The target is structural protein P5: MEATRGIRNNNPGNIRHGDNWDGLAKVQPDPAFCLFKTPEYGIRAMARVLTNYQRRHGIKTVRGIITRWAPPKENDTAAYVDHVAQVVGVDPDEPLVVTEVLPRLIPVIIKHENGQMPYSDDQIATGIRMATT

The starting minibinder is: QKMSPRDRRIEAQIRALTEAYAKRVGVPFDPKGDINKQIRAVLRRLEKEGDTRGWDVFEDQLIALILAM

A model of the two together, with the target as the first chain:
Amino acid sequence: MEATRGIRNNNPGNIRHGDNWDGLAKVQPDPAFCLFKTPEYGIRAMARVLTNYQRRHGIKTVRGIITRWAPPKENDTAAYVDHVAQVVGVDPDEPLVVTEVLPRLIPVIIKHENGQMPYSDDQIATGIRMATT
Amino acid sequence: QKMSPRDRRIEAQIRALTEAYAKRVGVPFDPKGDINKQIRAVLRRLEKEGDTRGWDVFEDQLIALILAM
């Protein structure tokens, strides 16, 4: 399977320019999306964004998280919410602790965004650990 | 930030690649300019012209060089 733009950028969450993330490459060729030095840094950035939804904005549910991550204007957000909730194993409106579900949440987002999830469990865990210290 | 001799060589390759694409698509190129801005100008021109293959090839070549730094 050919690498998508997000996979080529080591940025499986397709995080846009604006913030000064750890692990950004020295040159940023993509006009819209960050290039990270390694996939683990891209996963770290995803984990930071998702955790901040709850920590900074009080978002508590899969529906809240995915609506913020993928707003309806440009997405089929309802289908996305239902799929993520099914994989994570919660009701879409059930309160959760984001940091506790990141190992299940991040891979399903990556698969949805890129059509593939090419990273090992160790790479996912490493990126999450880098974000939650 | 002090750049190693190896990183300087890679940056020169990035500039040469970007210059070649800039000439192909008619984008001005400043050899001393901000390389990020110049890369993005070329990518935007390729996108505007609908050259998705050229966009992907240029970006793939750039990323390979950048990540070697």
């Amino acid at each position: 399977m050919e690498a998508t733009r997000g996979i080529r950028n080591n940025n499986p969450g397709n995080i846009r320019h604006g913030d000064n993330w750890d692990g950004l490459a020295k040159v940023q060729p993509d006009p819209a999306f960050c290039l990270f030095k390694t996939p683990e840094y891209g996963i770290r950035a995803m984990a930071r964004v998702l955790t901040n939804y709850q920590r900074r904005h009080g978002i508590k549910t899969v529906r809240g998280i995915i609506t913020r991550w993928a707003p309806p204007k440009e997405n089929d957000t309802a289908a996305y919410v239902d799929h993520v909730a099914q994989v994570v194993g919660v009701d879409p409106d059930e309160p959760l602790v984001v940091t506790e579900v990141l190992p299940r949440l991040i891979p399903v987002i990556i698969k949805h965004e890129n059509g593939q999830m090419p990273y090992s469990d160790d790479q996912i865990a490493t990126g999450i650990r880098m974000a939650t210290t | 930030q002090k750049m190693s001799p190896r990183d300087r060589r890679i940056e020169a390759q990035i500039r040469a690649l970007t210059e070649a694409y800039a000439k192909r698509v008619g984008v001005p190129f400043d050899p001393k300019g901000d390389i990020n801005k110049q890369i993005r100008a070329v990518l935007r021109r390729l996108e505007k012209e609908g050259d998705t293959r050229g966009w992907d090839v240029f970006e793939d070549q750039l990323i390979a060089l950048i990540l070697a730094m």

All structures and changes in binding described here come from computation, not from experiment.

Is R40G predicted to be tolerated without loss of affinity? No, affinity is expected to fall. In the parent, R40 on the binder's second helix hydrogen-bonds to the target's H17 and Q28 backbone and rests against its P31. The variant cannot be placed reliably on the target. Glycine has no side chain to make these contacts, and it also tends to destabilize helices.

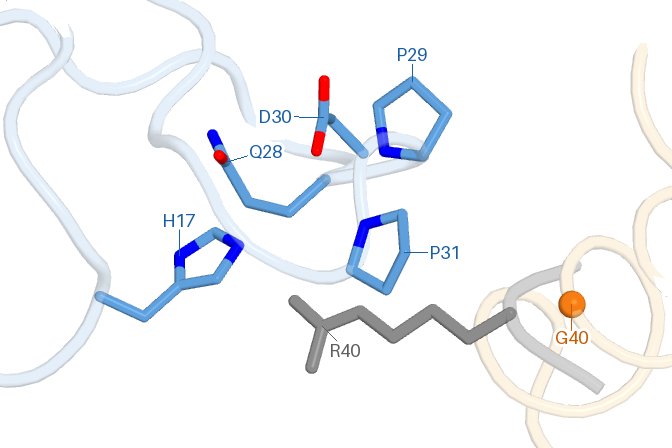
R40G near the target's H17 and Q28 to P31, with the old side chain in gray, the new residue in orange and target residues in blue. Each close-up shows one of several predicted models, with close polar atoms joined by dashes; some don't hold up in repeat predictions, and the text doesn't count them.

How is predicted binding affected by R44Y? It isn't, really. R44, a turn further along the second helix, only grazes the target's P31, and tyrosine finds no lasting contact. The binder's W55 also loses its packing on the target's R5, at no evident cost. The starting design remains the parent.

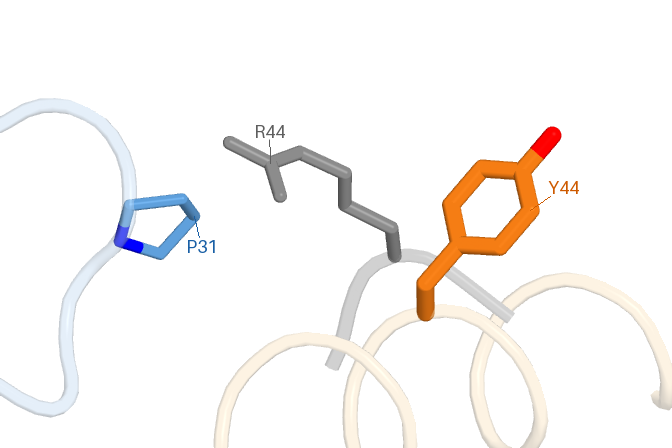
R44Y beside the target's P31.

L67D would impair recognition of the target: true? True, and severely, by prediction. L67, on the binder's third helix, lies against the target's L35 and K37, while the variant has no dependable bound structure. Aspartate might seem a good partner for lysine, but the leucine probably serves to cover L35 and the hydrocarbon stem of K37, which a short, charged group does poorly.

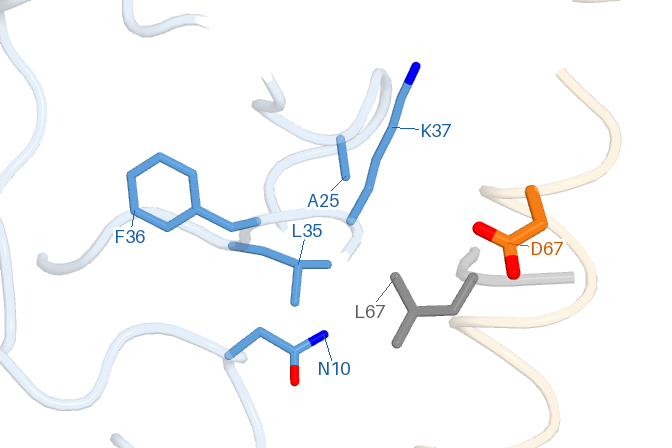
L67D with the target's L35, F36 and K37.

Does I66L weaken binding in the model? Yes, greatly. I66, also on the third helix, nestles among the target's V27, P29 and L35, and with leucine no convincing complex emerges. The side chains are equal in size and both hydrophobic, but they branch at different carbons, so this patch appears to be selective for shape.

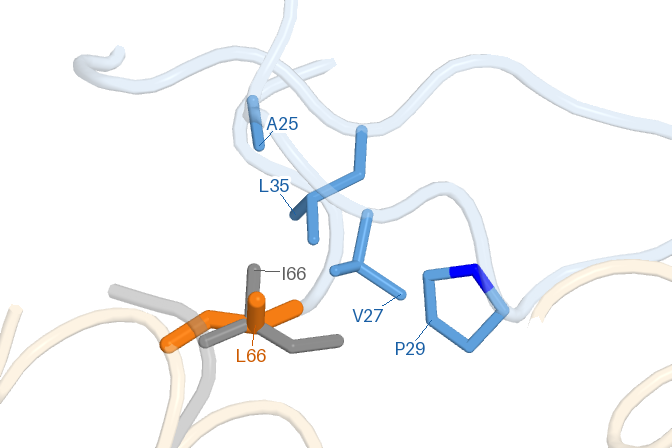
I66L, overlaid on the parent's pose, with the target's V27, P29 and L35.

If L67Y were made, would you expect a stronger or weaker binder? Much weaker, according to the prediction. Leucine's packing on the target's L35 and K37 gives way to an uncertain binding mode. Tyrosine offers plenty of nonpolar surface, but its rigid ring and hydroxyl may not fit. Together with aspartate, it suggests that this site needs an aliphatic side chain of moderate size.

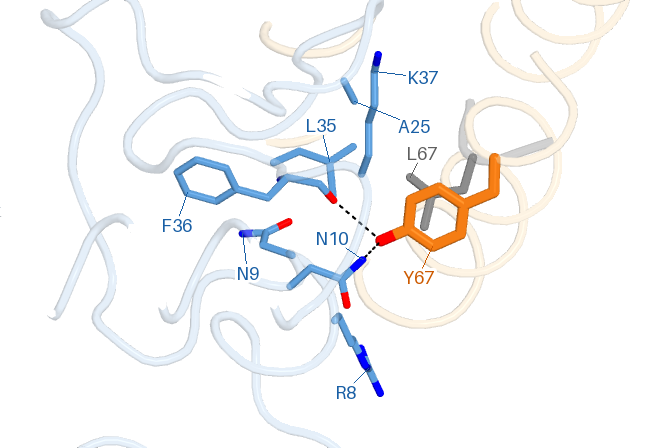
L67Y with nearby target residues, including N10, L35 and K37.

What is the computed verdict on M69F? Unfavorable: weaker binding. M69, in the binder's C-terminal tail, leans on the target's K26. A flexible methionine may follow the lysine's stem better than a stiff ring can, although the variant's placement is too uncertain to show this.

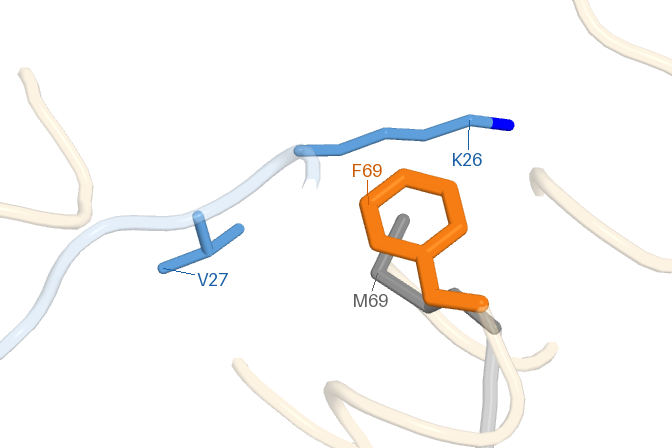
M69F near the target's K26 and V27.

Can I66R be made without loss of predicted affinity? No, the expected loss is large. The parent's isoleucine covers the target's V27, P29 and L35, whereas the arginine variant settles into no trustworthy pose. A long, charged side chain is likely a poor match for these nonpolar residues in both shape and chemistry.

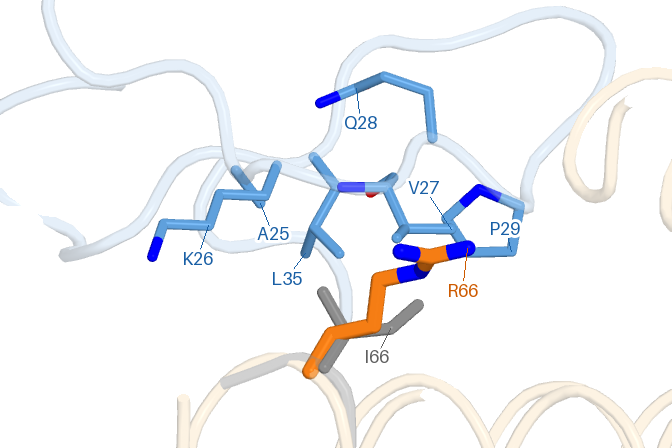
I66R, overlaid on the parent's pose, with target residues including V27, P29 and L35.

How does modelled binding respond to N36S? Positively. On the binder's second helix, both asparagine and serine hydrogen-bond to the backbone of the target's Q28. Elsewhere, the binder's I35 now packs on the target's V27, while R40 gives up its hydrogen bond to the target's H17. The shorter serine may let the helix sit closer to the target loop while keeping the backbone bond. This variant becomes the parent.

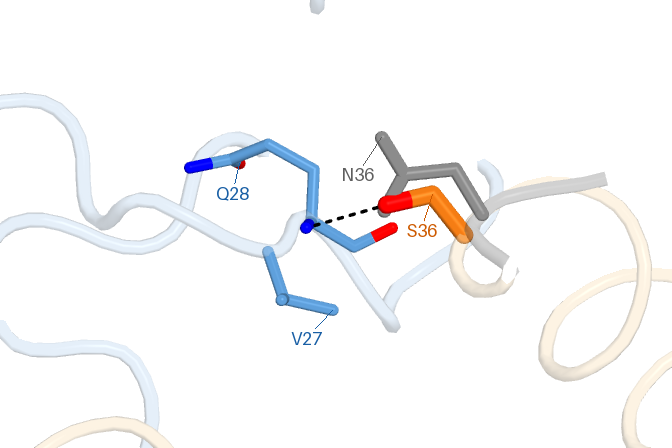
N36S next to the target's V27 and Q28.

E59M would impair recognition: true? Not true; recognition is predicted to improve greatly. E59, on the third helix, forms a salt bridge with the target's R8 but also sits near the like charge of its D30. Methionine instead packs on the target's P29 and D30, and the binder's D60 regains the salt bridge with R8 that it had in the starting design. Removing repulsion and adding packing probably both help, while the neighboring acid looks after R8. The parent now carries N36S+E59M.

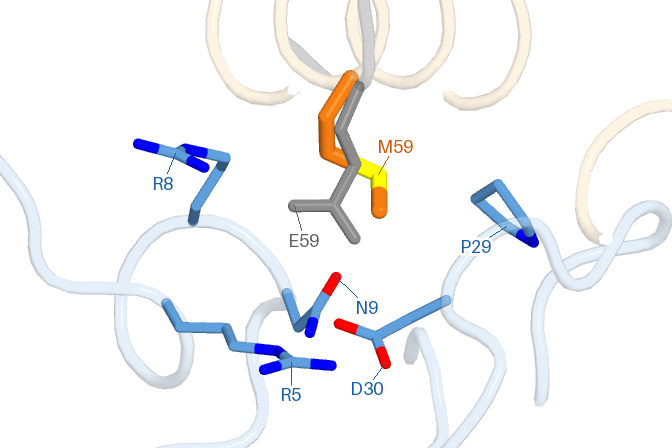
E59M among target residues including R8, P29 and D30.

Is I66K expected to weaken binding? Yes, sharply. Isoleucine's fit against the target's V27, P29 and L35 is again replaced by a complex that cannot be modelled with confidence. Lysine brings a charge to a nonpolar patch, but since leucine also fares badly, losing isoleucine's particular shape may be reason enough.

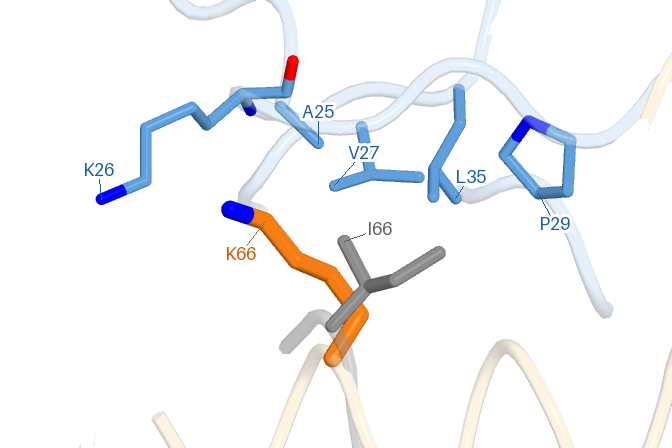
I66K with target residues including V27, P29 and L35.

With L67M, would you call the modelled binder stronger or weaker? Neither; it is comparable to the parent. Methionine packs on the target's L35 and K37 just as leucine does, and the binder's M69 picks up its earlier contact with the target's K26. Unlike aspartate and tyrosine, methionine is nonpolar, flexible and close to leucine in size, which plausibly explains the tolerance. With no clear gain, L67 stays.

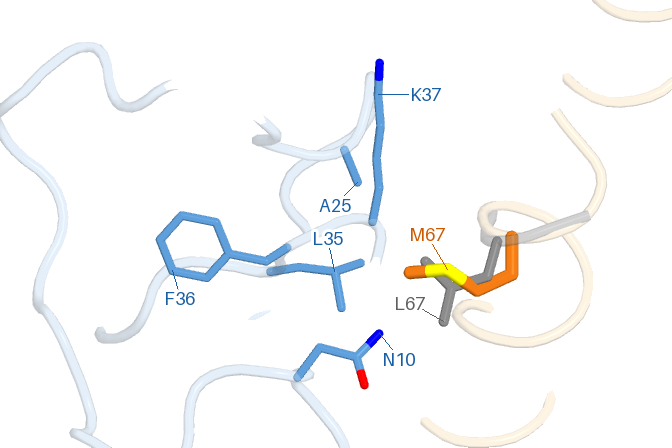
L67M with the target's L35, F36 and K37.

What verdict does the prediction give on R40Q? Favorable: stronger binding. In the current parent, R40 packs on the target's H17 and P31 and hydrogen-bonds to its Q28 backbone. Glutamine keeps that bond and the P31 contact, trading H17 for packing on D30, and the binder's R44 comes to rest on P31. Set beside glycine, this suggests that the position needs a side chain able to bond and pack along the loop, but needs no positive charge. The parent becomes N36S+R40Q+E59M.

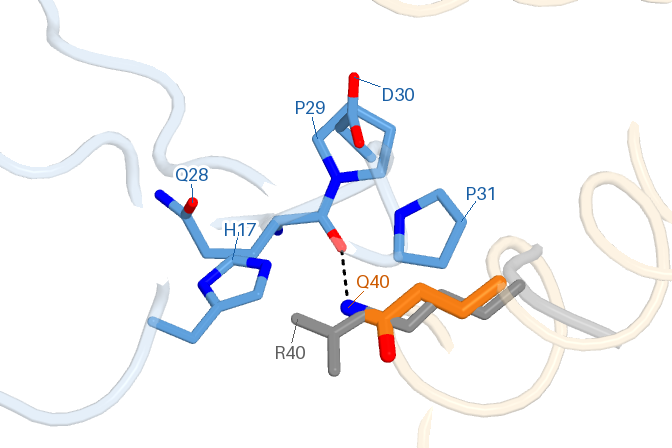
R40Q near the target's H17 and Q28 to P31.

Is D7S tolerated in the model? Yes, with predicted affinity essentially unchanged. D7, on the binder's first helix, forms a salt bridge with the target's K26, and serine makes no consistent contact. The bridge seems to contribute little, as is common for charge pairs exposed to water. The substitution is not carried forward.

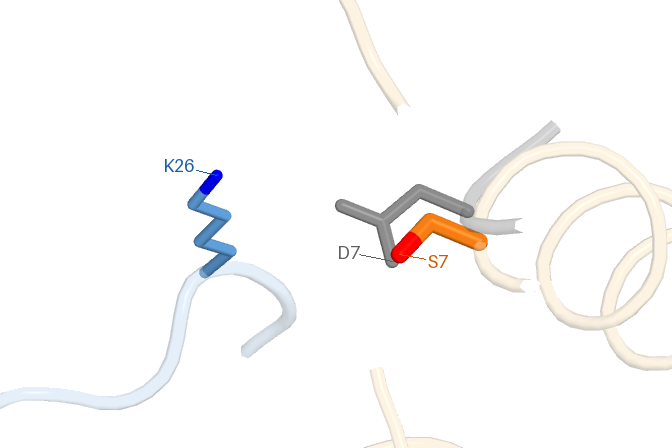
D7S beside the target's K26.

What does I39V do to computed binding? Very little. Isoleucine and valine both pack on the target's P29 from the second helix, and the binder's Q40 adds its own contact with that proline. Valine keeps the same branching with one carbon fewer, which is apparently sufficient here. The parent retains I39.

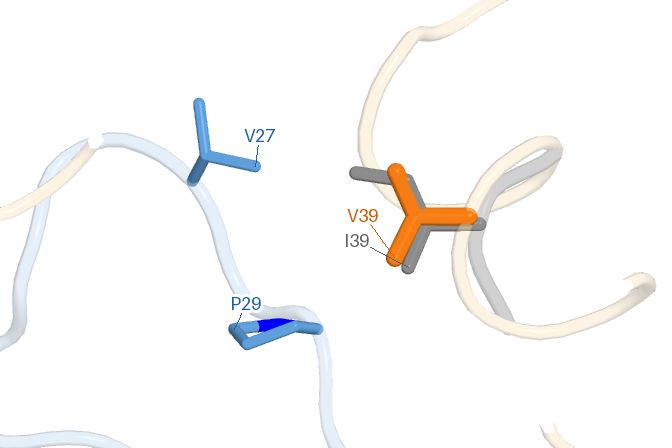
I39V with the target's V27 and P29.

D7E would impair recognition: true? Not true; predicted recognition holds steady. The longer glutamate preserves aspartate's salt bridge with the target's K26. Since neither removing nor lengthening the acid makes much difference, this position looks permissive, and D7 stays.

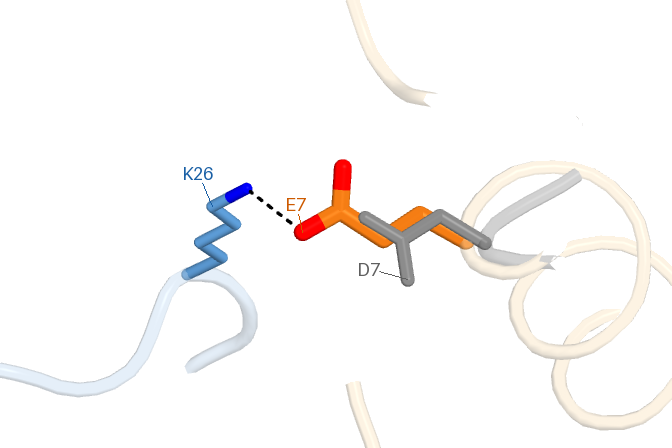
D7E beside the target's K26.

Does I63Y weaken predicted binding? Yes, it does. I63, on the third helix, packs on the target's R8 and L35. Tyrosine keeps these contacts, extends to the target's N9 and P29, and hydrogen-bonds to N9. However, the binder's L43 and R44 lose touch with the target's P31, and its W55 with R5. The larger ring may prop the binder away from the surface, so that a local gain costs packing elsewhere. The substitution is dropped.

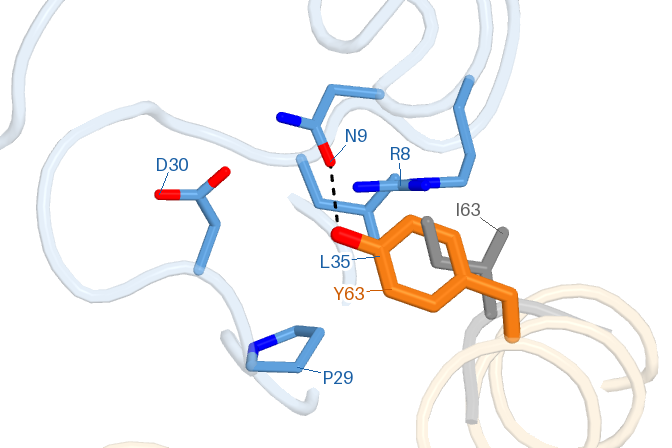
I63Y among the target's R8, N9, P29, D30 and L35.

The best design overall is N36S+R40Q+E59M, which has a confidently modelled interface and is predicted to bind far better than the starting design: QKMSPRDRRIEAQIRALTEAYAKRVGVPFDPKGDISKQIQAVLRRLEKEGDTRGWDVFMDQLIALILAM

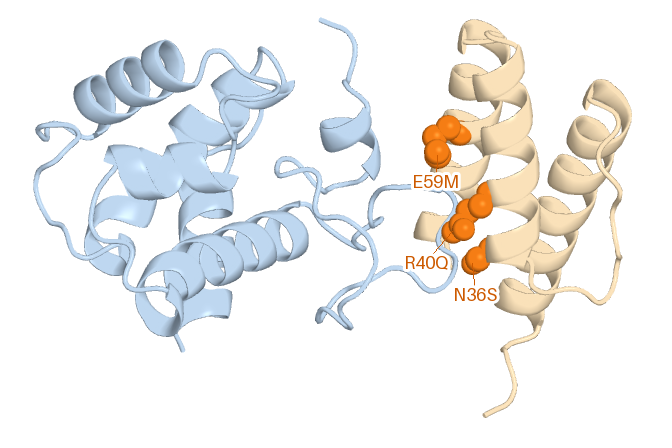
The final complex, with the target in pale blue, the binder in pale orange and the substituted side chains as orange spheres.

For this target, the predictions favor close-fitting aliphatic side chains over its V27, P29, P31 and L35. The binder's position 66 is the most demanding, preferring isoleucine to every alternative tried. Position 67 takes leucine or methionine, 63 favors isoleucine, and 39 accepts isoleucine or valine, with I35, L43 and L62 completing the packing. At 59, methionine is much preferred to an acid near the target's D30, leaving the binder's D56 and D60 to pair with the target's R8.

Along the target's Q28 backbone, the models favor neutral hydrogen-bonding side chains: serine at binder position 36 and glutamine at 40. Positions 7 and 44 appear to matter little. The substitutions to avoid, by prediction, are charged residues at 66 or 67, even the conservative leucine at 66, aromatic rings at 63, 67 or 69, and glycine at 40.